Researcher: How does an antibody grip a surface where exposed leucine and valine lie among glutamates, lysine and arginine? It has to cover the greasy patches without stranding the charges. That is the problem at this site on the MJ1316 RNA cyclic group end recognition domain-containing protein from Thermocladium.

The target sequence is: MVTIREVLNKLKWTGAAGDFEVTYVSRGAPNDEVTIQASSILELLHDGFVVEMEGSRTYIPYHRVVLIRSKSGEVLLDRRRR

The starting Fv is: VH: QVQLQESGPGLVKPSQTLSLTCTVSAYSITSINEWNWIRQHPGKGLEWIGYIRSSGSTNYNPSLKSRVTISRDTSKNQFSLKLSSVTAADTAVYYCARLRFLGTEGSWGQGTTLTVSS VL: DIQMTQSPSSLSASVGDRVTITCRASQNIGDFLAWYQQKPGKVPKPLIYSASNLQSGVPSRFSGSGSGTDFTLTISSLQPEDVATYFCHQARRLPLTFGAGTKLELK

In silico complex, binder last:
């Protein structure tokens, strides 16, 4: 079983973050989800990550992540399918 | 054990462009991170100049934005600062840094002193 | 811009004293607050991250507290090697900003 942290760390170490998007649950956003480029992540922590959007930094727990996919369509993680 | 080291001139004349380079070891500058330039004026506090991200995107302090360019050379694992039209007010110690705010590990270079003098 | 107001600007204390330094943010920064120690001629050294967590290798006499806008760095029993300038730093919003520093001296 591959964790969200493990997937994101692999993108970090392989330099592939620019090719992938991360979708997480966010109350109040359109469809209660936000999609970011993985390259917008500033820090990977034990239980979550820090993302910057429009000059503001927000901590996102890993358990909010529902989808990690490439811009070409390759899916690395999809928790919406269960 | 990320290590950062600044290099550049110690003395620059007014109106010239300052050019500094930070060499990063033991971590790829294309990995998830932000790479910062920070300066400290004599006897004063710290001022954030700007950063370049692993993606190549930059953000600059609005107070300096018109004079600042931060760039990188991924083949040399380096990022650089250019500050144009310098004056005596730009005299400071310049640091490159990987800052941390929620994580445990940040890294600063040793700093390089720039004096702007005619 | 988020202003970081640090107080006092300087203080003198004796070995063994409890020292408290405060930092106030002009806007809510959550826990995006760090404390740095800087000795003369040296680079800033991280002490506290995420408002309250000790950096590795930092003596346990240092502690941080607060969240939102009001933050405190405490040295429970001052030692001679703690003579330094202390800065707070916010990372909640760009531009990143620092407190003006507190110069701590021995009596």
């Amino acid at each position: 079983m591959v964790t969200i942290r493990e997937v994101l760390n692999k993108l970090k170490w392989t330099g592939a973050a620019g090719d992938f998007e991360v979708t997480y649950v966010s109350r109040g956003a359109p469809n209660d989800e936000v999609t970011i480029q993985a390259s917008s992540i500033l820090e990977l922590l034990h239980d979550g990550f820090v993302v910057e959007m429009e000059g503001s930094r927000t901590y996102i727990p890993y358990h909010r992540v529902v989808l990690i996919r490439s811009k070409s369509g390759e899916v690395l993680l999809d928790r919406r399918r269960r | 054990q990320v290590q950062l080291q600044e290099s550049g001139p110690g003395l620059v004349k007014p109106s010239q462009t300052l050019s500094l380079t930070c060499t990063v070891s033991a971590y790829s500058i294309t990995s998830i991170n932000e790479w910062n330039w920070i300066r400290q004026h004599p006897g004063k506090g710290l001022e954030w100049i700007g950063y370049i991200r692993s993606s190549g995107s930059t953000n600059y302090n609005p107070s300096l934005k018109s004079r600042v360019t931060i760039s990188r050379d991924t083949s040399k694992n380096q990022f650089s600062l250019k500050l144009s039209s310098v004056t005596a007010a730009d005299t400071a110690v310049y640091y490159c840094a990987r800052l941390r705010f929620l994580g445990t590990e940040g890294s600063w270079g040793q700093g390089t002193t720039l004096t702007v003098s005619s | 811009d988020i202003q970081m107001t640090q107080s006092p600007s300087s203080l003198s204390a004796s070995v063994g004293d409890r020292v408290t330094i405060t930092c106030r943010a002009s806007q809510n920064i959550g826990d995006f607050l760090a404390w740095y120690q800087q000795k003369p001629g040296k680079v800033p050294k991280p002490l506290i991250y995420s408002a309250s967590n000790l950096q590795s290798g930092v003596p346990s006499r240092f502690s941080g507290s607060g969240s939102g806008t009001d933050f405190t760095l405490t040295i429970s029993s001052l030692q001679p090697e703690d003579v330094a300038t202390y800065f707070c730093h916010q990372a909640r919003r760009l531009p990143l900003t620092f407190g003006a520093g507190t110069k701590l001296e021995l009596k």

Modeller: Every structure and verdict here comes from prediction, not from measured binding. Numbering is sequential along each chain.

At the start, heavy-chain I32, F101 and L102 cover hydrophobic target residues, including I41, L42 and V50. Heavy-chain E34, R53 and R100 form salt bridges with target R57, E52 and E43, respectively. The light chain lies along target G55 to T58.

Researcher: What does light-chain L96F, in CDR-L3, do?

Modeller: It ranks worse than the starting design. Leucine only grazes target R57, whereas phenylalanine rests against it. However, heavy-chain I32 loses its packing with target I41, and heavy-chain Y51 and light-chain L94 lose theirs with target E52. Fitting the ring may disturb its surroundings.

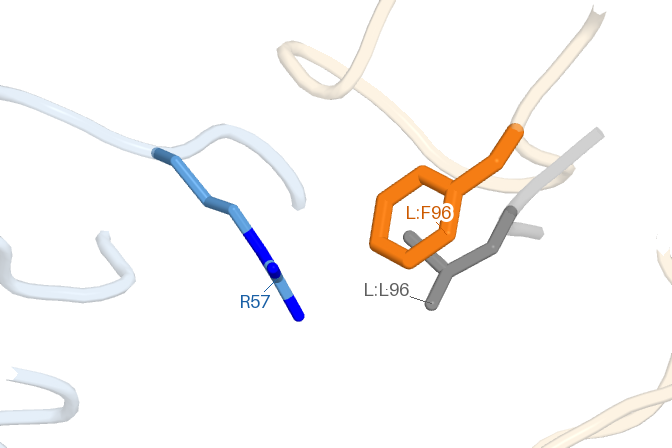
Light-chain L96F beside target R57, with the old side chain gray, the new one orange and target residues blue. Dashes in these pictures mark polar contacts in a single prediction; the text counts only contacts that most of the models share.

Researcher: What about heavy-chain Y51M, S55R and L102Y together?

Modeller: That variant is expected to hurt. In CDR-H2, methionine gives up the tyrosine's hydrogen bond and packing with target E52, and the new arginine merely brushes the target. In CDR-H3, Y102 keeps the leucine's contacts. Poorer engagement of E52 is a plausible cause, though no mutation is isolated.

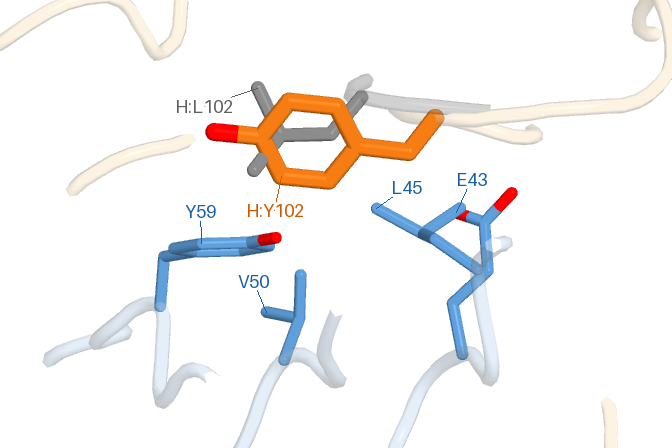
Heavy-chain L102Y with target E43, L45, V50 and Y59.

Researcher: And light-chain F32L, in CDR-L1?

Modeller: It ranks far worse. The phenylalanine lies against target V50, R57 and T58, and with leucine the complex has no reliable predicted arrangement. A broad, flat ring probably covers that patch better.

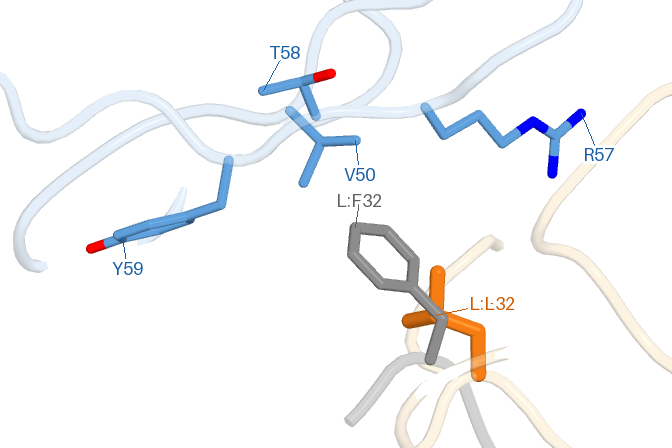
Light-chain F32L with target V50, R57, T58 and Y59.

Researcher: How does light-chain F32V fare?

Modeller: It is predicted to be strongly deleterious, and again the antibody cannot be placed with confidence. Valine is smaller still, and the two variants suggest that hydrophobicity alone is insufficient here.

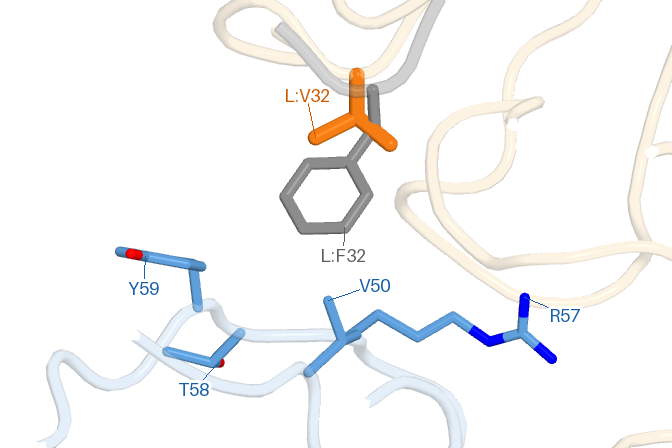
Light-chain F32V, overlaid on the earlier pose, with target V50, R57, T58 and Y59.

Researcher: What happens with heavy-chain S31L, in CDR-H1?

Modeller: It is expected to help, and this variant becomes the incumbent, the design to beat. Serine hardly reaches target K12, while leucine settles against target W13, probably burying some of the indole surface. Heavy-chain F101 also gains a backbone hydrogen bond to target E43, although heavy-chain R53 stops packing against target E52.

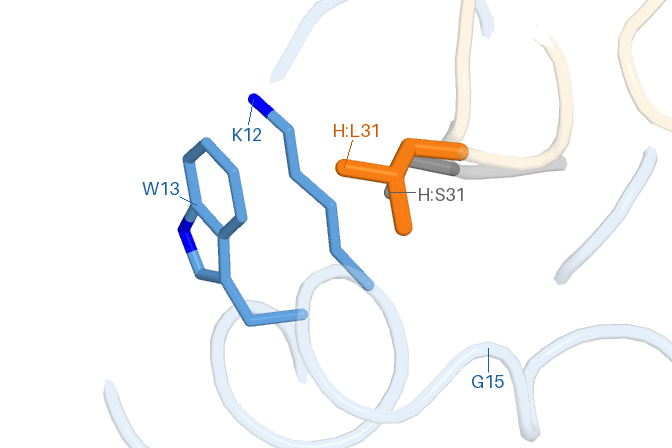
Heavy-chain S31L with target K12, W13 and G15.

Researcher: And heavy-chain E34Y, in the same loop?

Modeller: That ranks worse than the incumbent. Tyrosine removes a negative charge near target E52, packs against target L42 and R57, and hydrogen-bonds to R57. But the salt bridge to R57 is gone, and light-chain F32 loses target V50. The charge pair seems worth more than the added packing.

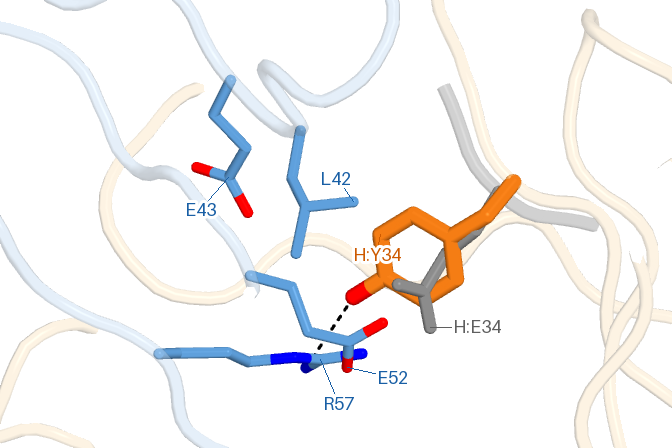
Heavy-chain E34Y with target L42, E43, E52 and R57.

Researcher: What does heavy-chain I32F do?

Modeller: It is predicted to be deleterious. This CDR-H1 isoleucine nestles among target K12, A17, I41 and L42. Phenylalanine reaches L44 but gives up L42, while heavy-chain L31 gains contact with K12. The rigid ring may suit this recess less well.

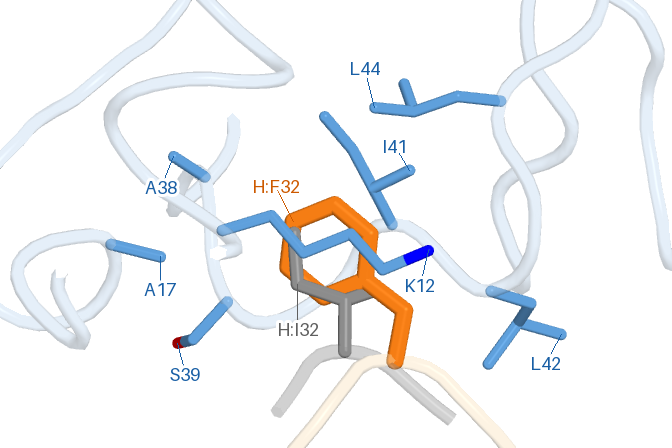
Heavy-chain I32F with target K12, A17, A38, S39, I41, L42 and L44.

Researcher: Suppose heavy-chain I32M comes with light-chain A91T and R93K.

Modeller: The combination is predicted to be neutral, so the incumbent stays. Methionine trades target A17 for L44 and keeps L42. In CDR-L3, T91 preserves the backbone hydrogen bond to target R57, and K93 remains peripheral. Light-chain L94 gains packing with R57 as heavy-chain Y51 loses it with target E52, so the changes may cancel.

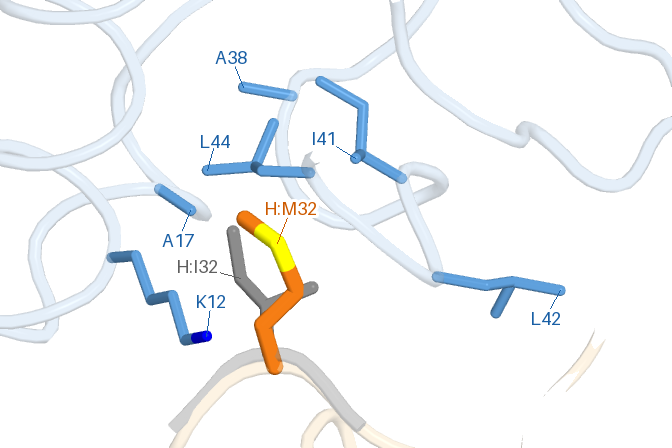
Heavy-chain I32M with target K12, A17, A38, I41, L42 and L44.

Researcher: How about heavy-chain I32L and Y51Q with light-chain L94F?

Modeller: They are expected to hurt badly. Heavy-chain L32 exchanges target A17 and L42 for S39, and Q51 loses the hydrogen bond and packing with target E52. Light-chain F94 adds packing against E52 and R57, apparently too little to compensate. The blame cannot be apportioned.

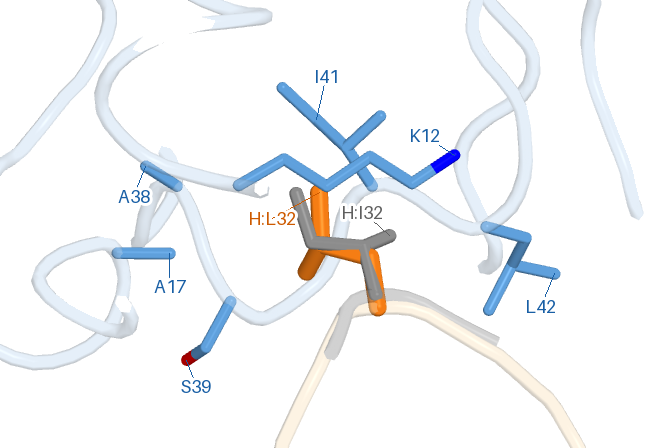
Heavy-chain I32L with target K12, A17, A38, S39, I41 and L42.

Researcher: And heavy-chain I32V and E34D with light-chain R93S?

Modeller: This variant ranks far worse. Valine packs only against target S39, abandoning the isoleucine's partners. Aspartate keeps the salt bridge to target R57, and serine, like the arginine before it, only skims target G55 and S56. The vacated recess is the visible loss, but the other mutations may contribute.

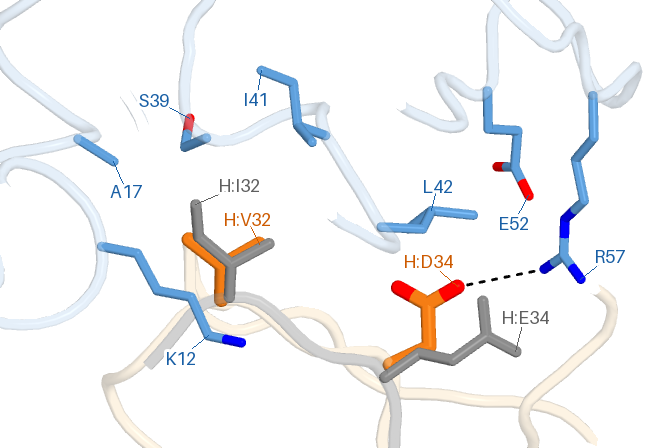
Heavy-chain I32V and E34D with target K12, A17, S39, I41, L42, E52 and R57.

Researcher: What does light-chain R93K do alone?

Modeller: It ranks about the same and is not carried forward. Both side chains are positive and make only glancing contact with target G55 and S56, so the target probably sees little difference.

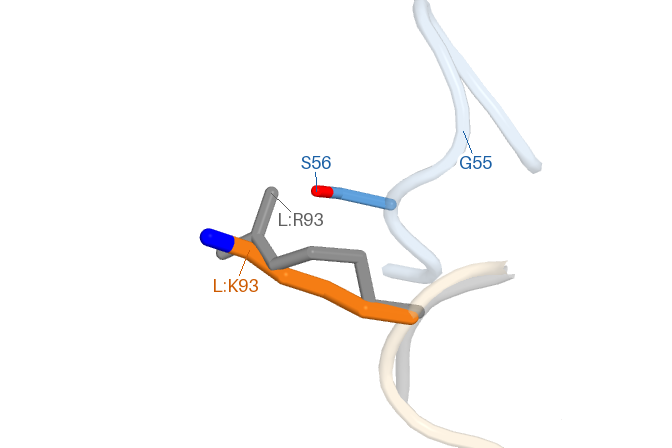
Light-chain R93K with target G55 and S56.

Researcher: What about light-chain L96F now that heavy-chain L31 is present?

Modeller: Here it is predicted to be strongly deleterious. The ring again gains packing with target R57, but heavy-chain I32 loses target I41 and L42, and heavy-chain Y51 no longer packs against target E52. Those losses appear to outweigh the local gain.

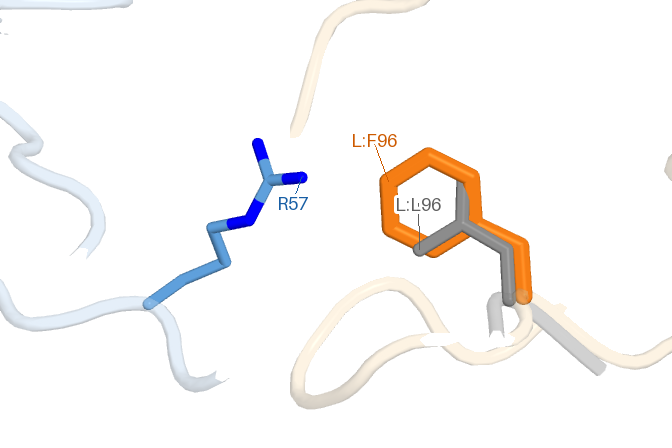
Light-chain L96F with target R57.

Researcher: And heavy-chain L31S and G103R with light-chain F32D?

Modeller: That ranks far worse, with no trustworthy pose from which to read new contacts. It removes the leucine on target W13 and the ring on target V50, R57 and T58. It also puts a long side chain where a CDR-H3 glycine makes a backbone hydrogen bond to target E43. The earlier light-chain F32 variants suggest that losing the ring could suffice.

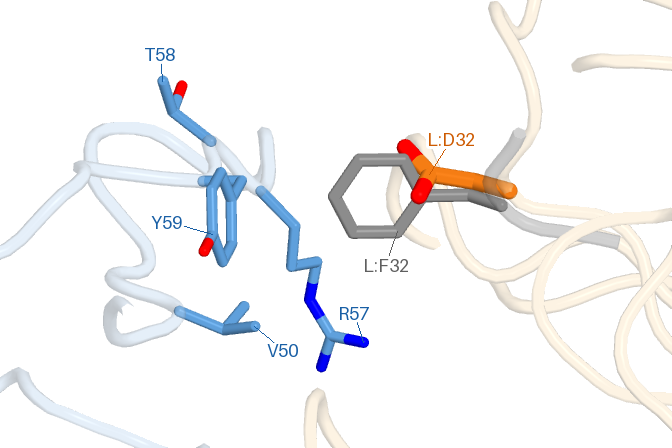
Light-chain F32D, overlaid on the earlier pose, with target V50, R57, T58 and Y59.

Researcher: How do heavy-chain I32M and T104S fare with light-chain A91T?

Modeller: Together they are predicted to be beneficial, and all three enter the incumbent. Methionine again swaps target A17 for L44, threonine keeps the backbone bond to target R57, and position 104 in CDR-H3 has no persistent target contact before or after. The contact changes match those of the neutral variant that had light-chain R93K instead of heavy-chain T104S, so they do not explain the gain.

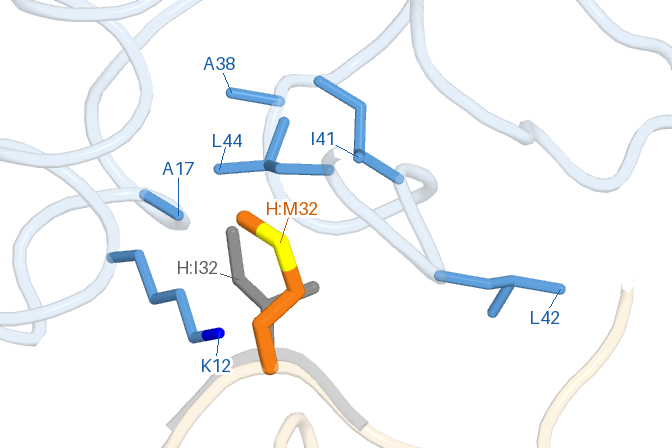
Heavy-chain I32M with target K12, A17, A38, I41, L42 and L44.

Researcher: What about heavy-chain E34D by itself?

Modeller: It is expected to hurt. Both acids pair with target R57 and sit near target E52, but the incumbent's glutamate also leans on target L42. Aspartate, one methylene shorter, loses that contact, which suggests that reach matters alongside charge.

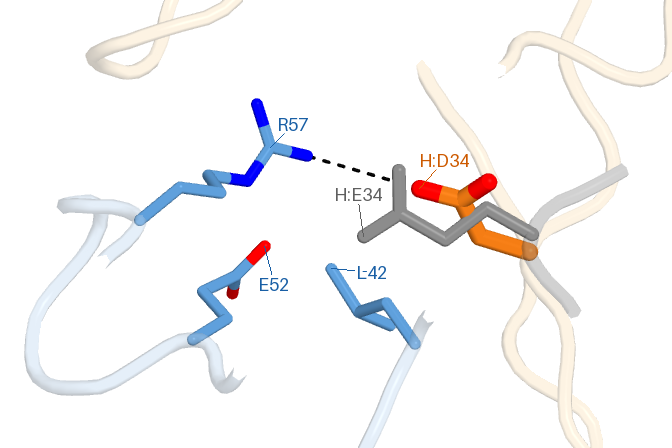
Heavy-chain E34D with target L42, E52 and R57.

Researcher: And light-chain L33F, Q55E and L96F together?

Modeller: This variant ranks better and becomes the incumbent. Positions 33 in CDR-L1 and 55 in CDR-L2 make no lasting target contact in either form, while F96 packs against target R57, which leucine only grazes. Heavy-chain Y51 switches its hydrogen bond from target E52 to R57, and heavy-chain E34 no longer sits near the like charge of E52. Heavy-chain Y27 gains packing with target K12, as heavy-chain R100 loses it with target E43. The accompanying or inherited mutations may help accommodate F96, but none can be credited individually.

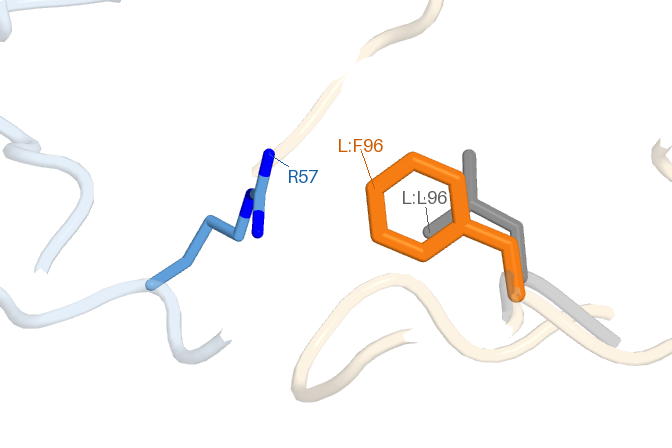
Light-chain L96F with target R57.

Researcher: What does heavy-chain L102S do?

Modeller: It is expected to hurt greatly. Leucine covers target V50 and Y59 while its backbone hydrogen-bonds to target E43. Serine loses these interactions, heavy-chain F101 stops packing against target L42 and E43, and heavy-chain Y51 loses its bond to target R57. A bulky side chain here probably anchors CDR-H3.

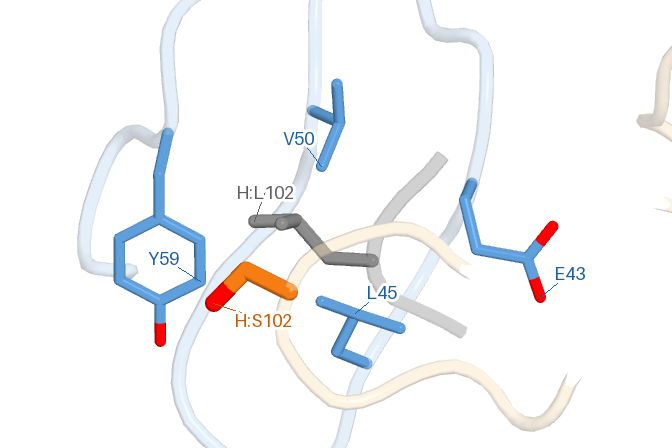
Heavy-chain L102S with target E43, L45, V50 and Y59.

Researcher: And heavy-chain S54P, in CDR-H2?

Modeller: The prediction is neutral, and the incumbent stands. Serine scarcely meets target S39 and proline has no consistent contact, so little seems at stake. Light-chain R93 gains packing with target S56, while light-chain L94 loses it with target G55.

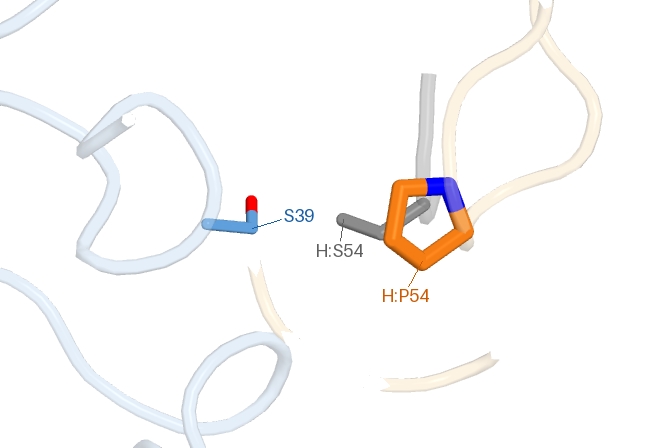
Heavy-chain S54P with target S39.

Researcher: Which design comes out best overall?

Modeller: The one carrying heavy-chain S31L, I32M and T104S with light-chain L33F, Q55E, A91T and L96F. It ranks far better than the start, and its interface is predicted with confidence.

Its sequence is: VH: QVQLQESGPGLVKPSQTLSLTCTVSAYSITLMNEWNWIRQHPGKGLEWIGYIRSSGSTNYNPSLKSRVTISRDTSKNQFSLKLSSVTAADTAVYYCARLRFLGSEGSWGQGTTLTVSS VL: DIQMTQSPSSLSASVGDRVTITCRASQNIGDFFAWYQQKPGKVPKPLIYSASNLESGVPSRFSGSGSGTDFTLTISSLQPEDVATYFCHQTRRLPFTFGAGTKLELK

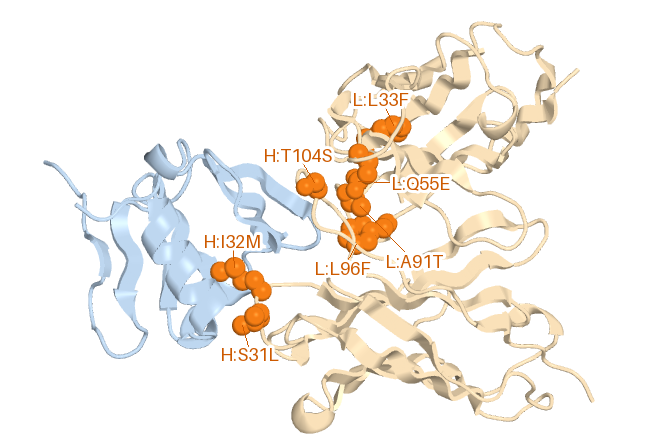
The whole final complex, with the target pale blue, the binder pale orange and side chains that differ from the start as orange spheres.

Researcher: So what does this target want from a binder?

Modeller: The predictions favor substantial hydrophobic side chains at the anchors: an aromatic ring at light-chain 32 over target V50, R57 and T58, and heavy-chain F101 and L102 across target L42, V50 and Y59, with their backbone bonded to E43. They favor leucine at heavy-chain 31 against target W13, and methionine or isoleucine at heavy-chain 32 between target K12 and I41.

For the charges, they favor glutamate at heavy-chain 34 to pair with target R57, while the best design retains heavy-chain R53 opposite target E52 and Y51 as a hydrogen-bonding partner. Light-chain F96 against R57 is favored only in combination, having ranked worse when added alone.

The changes to avoid are removing the light-chain 32 ring, putting a small polar residue at heavy-chain 102, shortening or neutralizing heavy-chain E34, and placing phenylalanine at heavy-chain 32.